# Fitting a helical minibinder to photosystem reaction center subunit H

A surface that mixes exposed aromatic rings, charged side chains and bare backbone poses a chemical problem: a binder must cover the greasy parts without leaving polar groups buried and unpaired. The site studied here, a stretch of helices and loops on photosystem reaction center subunit H from Erythrobacteraceae, was such a surface. All structures and binding outcomes here are computational predictions, not experimental measurements.

Target sequence: MGRDEGHNLIASDRVEGTNVYRPDGERIGRIRRFMVGKRTGQVEYAVMSFGGFLGMGEELRPVPWEALDYDVNKGGYIVSAEEDALQNSPYIRENSEPAWDRAYGMHVYGYWGIPY

Starting 75-residue minibinder: SDLEKMRIAVEGYRVVLEEASSFDAEQLEQMPNPILYLQKRYVKRNPDSPEIREAYEELQPVYEELKKKVEELKQ

The binder's first helix lay against the target's Ala103, Met106, His107 and the loop from Gly113 to Pro115. Its second helix reached the target's Asp84, Pro90, Tyr91 and Tyr111. Each step's computed outcome was judged against the baseline, the best design up to that point.

## Around the target's Tyr111 and Ile114

Step 1 changed arginine 41 to phenylalanine in the second helix, which was expected to reduce affinity. The arginine had hydrogen-bonded to both the backbone and side chain of the target's Tyr111. Phenylalanine could do neither and only grazed the target's Glu82, so the lost polar pairing was the likely cost. Arg41 stayed.

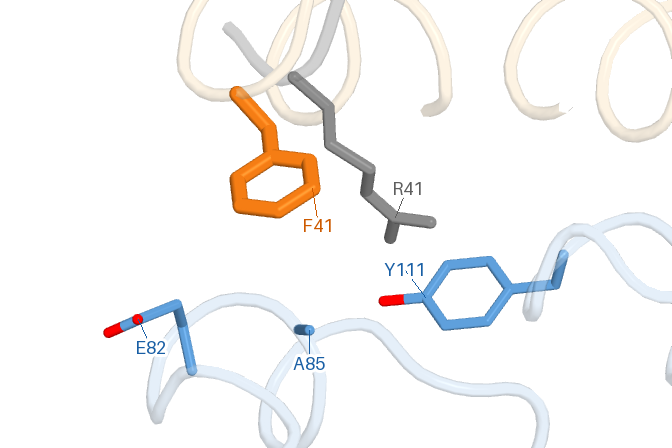
Arginine 41 to phenylalanine near the target's Glu82, Ala85 and Tyr111, with the old side chain gray, the new one orange and target residues blue. Here and below, any dashes link polar atoms that lie close in one sampled model; some don't hold up in repeat predictions, and the text doesn't count them.

Step 2, isoleucine 8 to tyrosine in the first helix, was strongly favored by the calculation and became the baseline. Both side chains packed against the target's Ile114 and Pro115, so local contacts did not explain the gain. Elsewhere, the binder's Glu11, Ser22 and Glu26 engaged the target's Met106, Asp101 and Arg93, respectively, while its Gln27 lost a backbone hydrogen bond to the target's Glu97. The benefit may have come from how the whole binder settled.

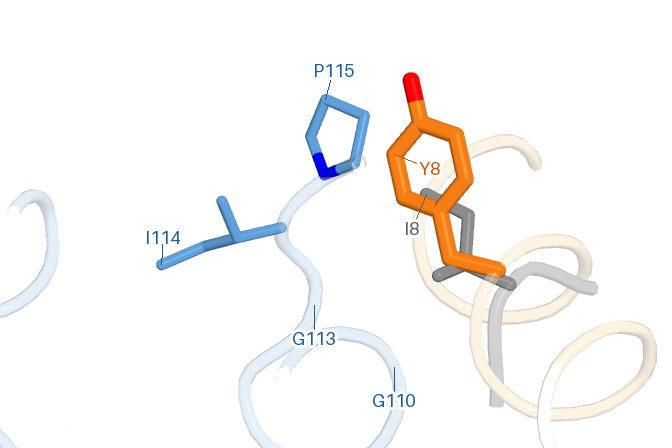
Isoleucine 8 to tyrosine beside the target's Gly110, Gly113, Ile114 and Pro115.

## The helix carrying the target's Met106 and His107

In step 3, mutating glutamate 11 to alanine left predicted affinity about the same. Glutamate had rested on the target's Met106, which alanine hardly reached, suggesting that this contact contributed little. The baseline was kept.

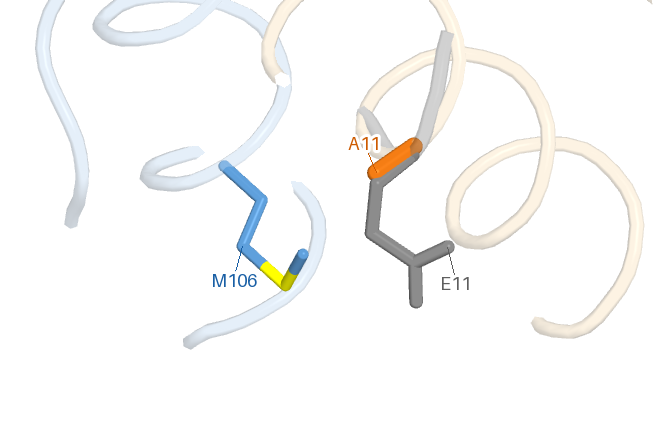
Glutamate 11 to alanine next to the target's Met106.

Step 4 took tyrosine 13 to histidine and was computed to be very unfavorable. The tyrosine had packed against the target's His107, and a smaller, more polar ring may have covered it poorly. The mutant could not be placed reliably on the target, so its contacts could not be read. Tyr13 remained.

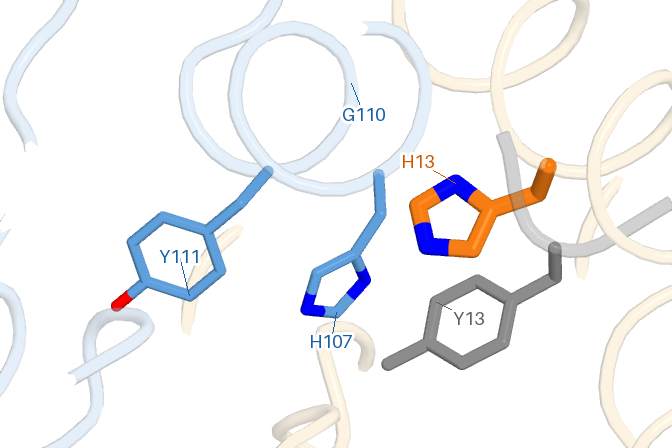
Tyrosine 13 to histidine with the target's His107, Gly110 and Tyr111.

## The target's surface from Asp84 to Tyr91

Step 5 combined valine 16 to leucine, glutamine 30 to valine and arginine 41 to lysine, a set expected to reduce affinity sharply. In the baseline, these positions had respectively packed on the target's His107, hydrogen-bonded and packed with its Tyr91, and hydrogen-bonded to its Tyr111. Valine cannot reproduce an amide's bonding, but with no trustworthy binding mode and no single mutants, blame could not be assigned. The set was dropped.

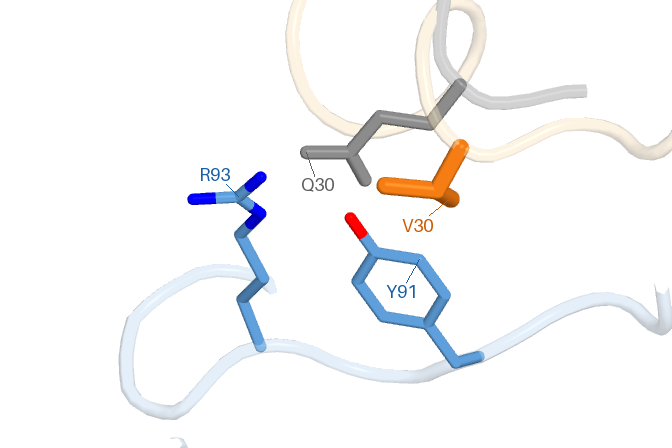
Glutamine 30 to valine near the target's Tyr91 and Arg93.

Lysine 40 to isoleucine, in step 6, was heavily disfavored by the calculation. The lysine had formed a salt bridge with the target's Asp84, whereas isoleucine made no lasting contact. Hydrogen bonds from the binder's Gln30 to the target's Tyr91 and from Arg41 to the Tyr111 side chain also disappeared. Removing the charge may have loosened the second helix, and Lys40 was retained.

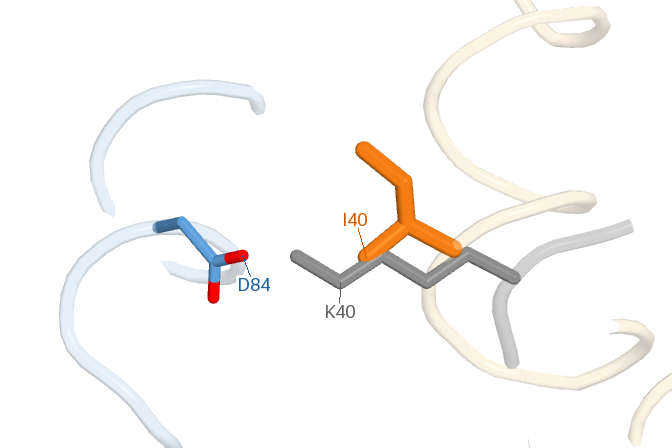
Lysine 40 to isoleucine opposite the target's Asp84.

Step 7 changed proline 34 to asparagine, which was expected to enhance affinity. The proline, in the second helix, had made no consistent contact. Asparagine hydrogen-bonded to the target's Asn88 backbone and His107 while packing against its Pro90 and Tyr111, so a small amide seemed well suited to this partly polar spot. The binder also shifted: its Asp24 gained a hydrogen bond to the target's Ser96, for example, while its Ser22 lost the one to Asp101. This design became the baseline.

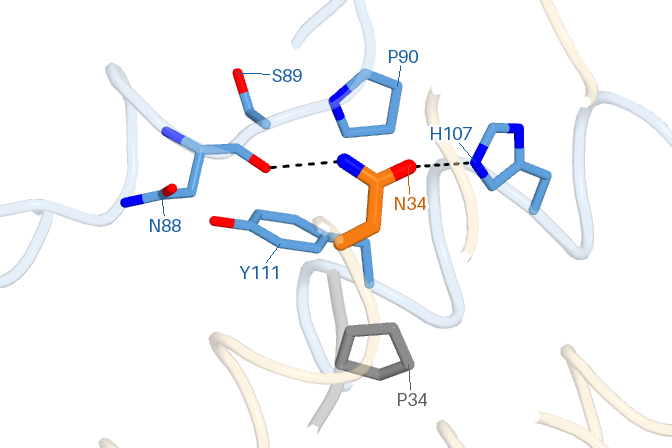
Proline 34 to asparagine among the target's Asn88, Ser89, Pro90, His107 and Tyr111, with the old binder laid onto the new pose.

## The target's His107 and the charged rim

Step 8, tyrosine 13 to leucine, was computed to be unfavorable. Tyrosine by then lay against the target's His107 and Tyr111, and leucine held on to neither. The binder's Val16 and Phe23 also left His107. Together with the histidine result, this suggested that the position needed a large aromatic ring, and tyrosine stayed.

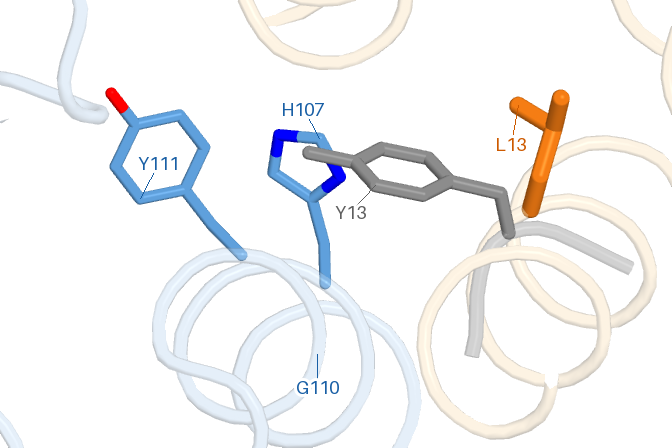
Tyrosine 13 to leucine facing the target's His107, Gly110 and Tyr111.

For arginine 45 to lysine in step 9, the calculation showed no real preference. Both residues reached from the second helix to form a salt bridge with the target's Glu82, so either positive group appeared adequate. The baseline stood.

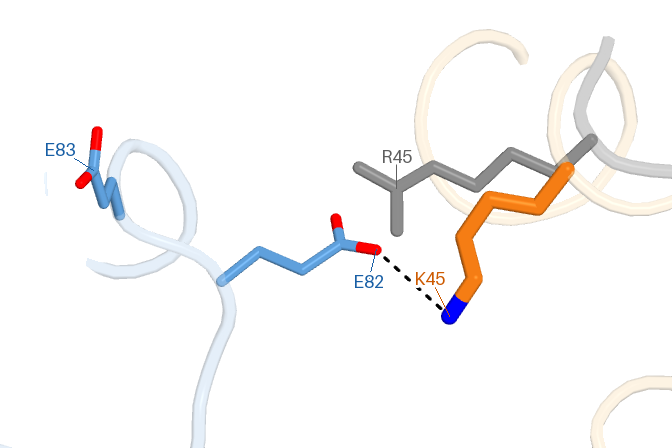
Arginine 45 to lysine beside the target's Glu82 and Glu83.

Step 10 mutated glutamine 30 to arginine, with essentially no effect on predicted affinity. Arginine preserved the packing and backbone hydrogen bond with the target's Tyr91, but brought positive charge close to its Arg93. Some hydrogen bonds were lost elsewhere, while the binder's Tyr13 gained one to the target's His107 backbone. These effects may have cancelled, and glutamine was kept.

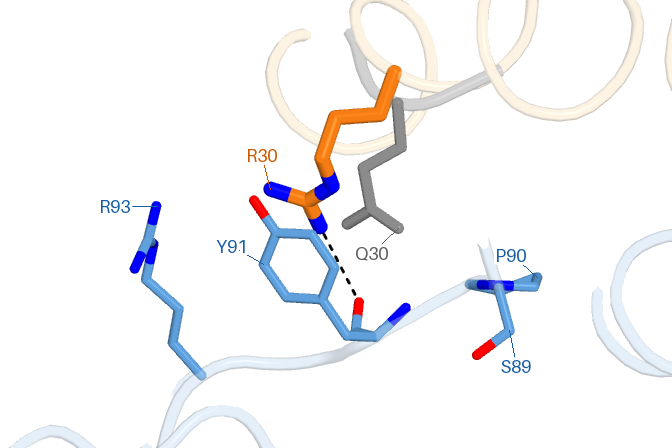
Glutamine 30 to arginine with the target's Ser89, Pro90, Tyr91 and Arg93.

## Around the target's Gly110 and Asn88

In step 11, alanine 9 to histidine was strongly disfavored by the calculation. Alanine, on the first helix, had just brushed the target's Gly110. Histidine hydrogen-bonded to that backbone and packed on Gly110 and Tyr111, yet the binder's Val16, Glu26 and Gln27 lost contacts with the target's Met106, Ser96 and Tyr91. Extra bulk in a tight spot probably disturbed the wider fit, so alanine remained.

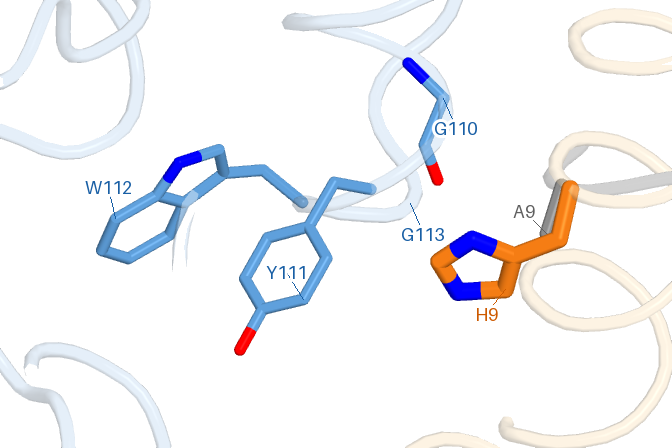
Alanine 9 to histidine against the target's Gly110, Tyr111, Trp112 and Gly113.

Asparagine 33 to glutamine, step 12, was computed to be neutral. Either amide hydrogen-bonded to the target's Asn88, so the added length apparently did not matter. The baseline was unchanged.

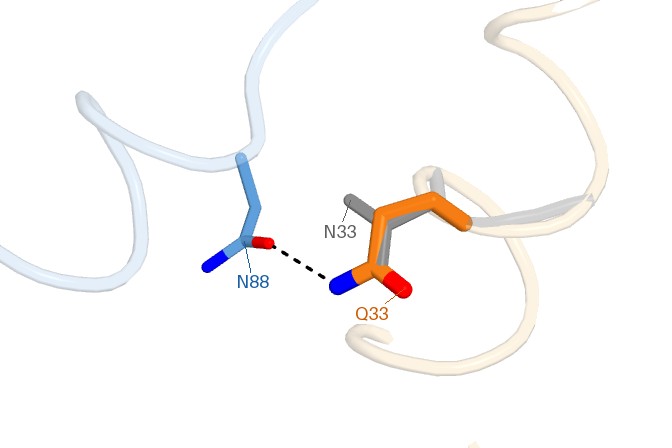
Asparagine 33 to glutamine next to the target's Asn88.

Step 13 joined serine 22 to arginine, methionine 31 to glutamine and asparagine 34 to leucine, and was expected to reduce affinity greatly. Arg22 turned a marginal contact with the target's Asp101 into a salt bridge, and Gln31 replaced packing on the target's His107 with a hydrogen bond. Leu34 lay on the target's Ser89 and Pro90 but lacked the asparagine's bonds to Asn88 and His107. That loss was a plausible cause, although no mutation was isolated. None was carried forward.

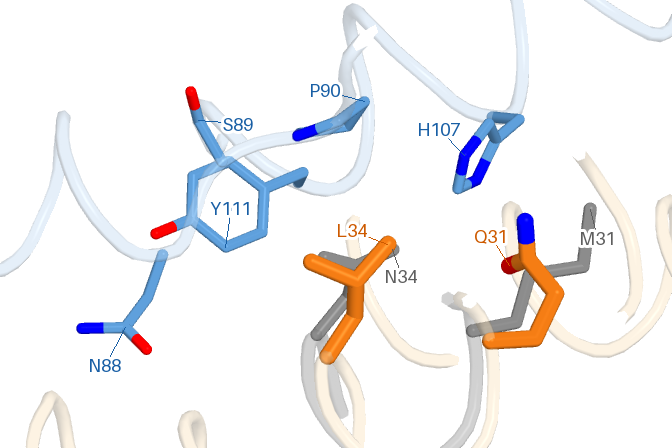
Asparagine 34 to leucine and methionine 31 to glutamine near the target's Asn88, Ser89, Pro90, His107 and Tyr111.

Step 14, alanine 9 to methionine, was computed to be unfavorable. Methionine packed more fully on the target's Gly110, but despite some new contacts elsewhere, the binder's Gln27, Asn33 and Tyr37 lost their hold on the target's Tyr91, Asn88 and Tyr111. As with histidine, a larger side chain seemed to unsettle the second helix. Ala9 stayed.

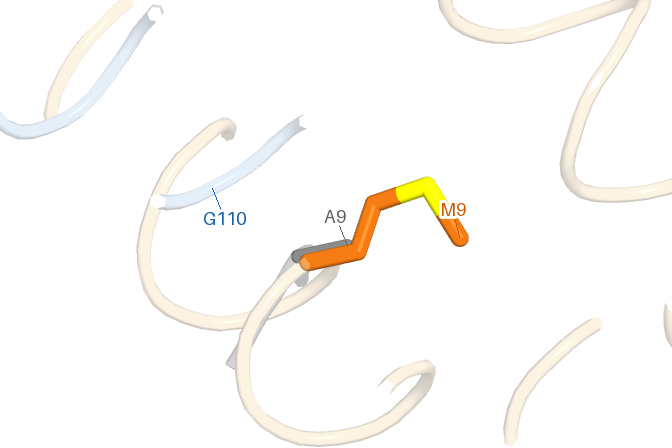
Alanine 9 to methionine over the target's Gly110.

## The target's Met106, Pro115 and Ala85

Step 15 shortened glutamate 11 to aspartate, and predicted affinity held steady. Both side chains only skimmed the target's Met106, consistent with the tolerance shown for alanine. Glutamate was retained.

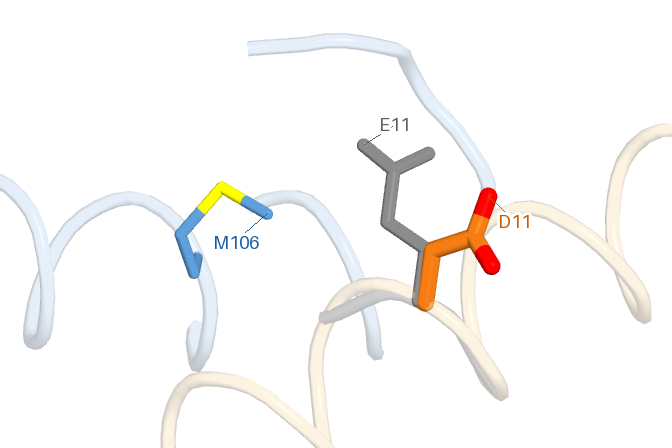
Glutamate 11 to aspartate beside the target's Met106.

Step 16 combined tyrosine 8 to isoleucine, tyrosine 37 to phenylalanine and proline 61 to valine, which together were expected to enhance affinity. The restored Ile8 packed on the target's Gly113, Ile114 and Pro115, as tyrosine had. Phe37 kept the ring's packing against the target's Asp84, Ala85, Asn88 and Tyr111, while giving up a hydrogen bond to the Ala85 backbone. Position 61, in the third helix, had no stable target contact with either residue. The contacts did not explain the gain, and no single mutation could be credited. All were carried forward.

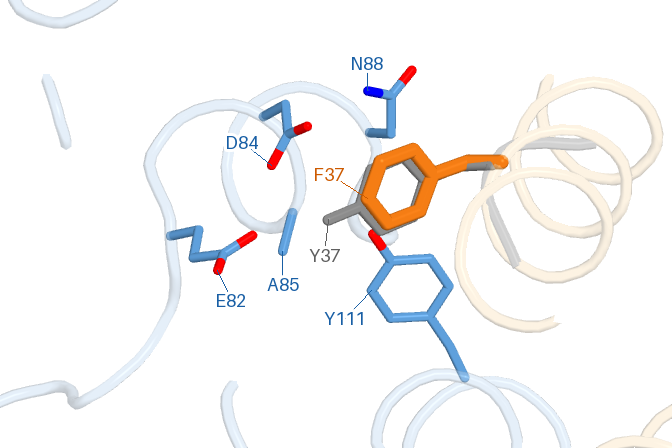
Tyrosine 37 to phenylalanine with the target's Glu82, Asp84, Ala85, Asn88 and Tyr111.

## What the target wanted from a binder

The design from step 16 was the best overall, with a confidently modelled interface and far better predicted binding than the start. It differed from the start only at Asn34, Phe37 and Val61.

Final sequence: SDLEKMRIAVEGYRVVLEEASSFDAEQLEQMPNNILFLQKRYVKRNPDSPEIREAYEELQVVYEELKKKVEELKQ

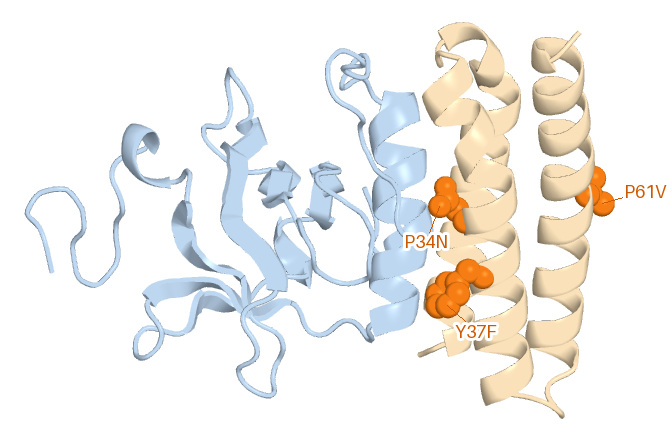
The final complex, with the target pale blue, the binder pale orange and side chains that differ from the start as orange spheres.

The predictions favored nonpolar cover for the target's His107 and Tyr111, supplied by the binder's Tyr13, Val16, Met31, Phe37 and Leu38. Position 13 did best with tyrosine, and position 34 with a small amide able to bond to the target's Asn88 and His107. Position 8 offered a hydrophobic surface to the target's Ile114 and Pro115: tyrosine was strongly favored early, but isoleucine served in the best design.

At the rim, the calculation favored keeping Lys40 and Arg41, although neither was among the final model's steady contacts. Positions 11, 30, 33 and 45 tolerated the single mutations tried, which at the latter three preserved the local hydrogen bond or salt bridge.

The predictions argued against bulk at position 9, histidine or leucine at 13, and hydrophobic replacements at 40 and 41. New local contacts were not enough when the rest of the interface lost its fit.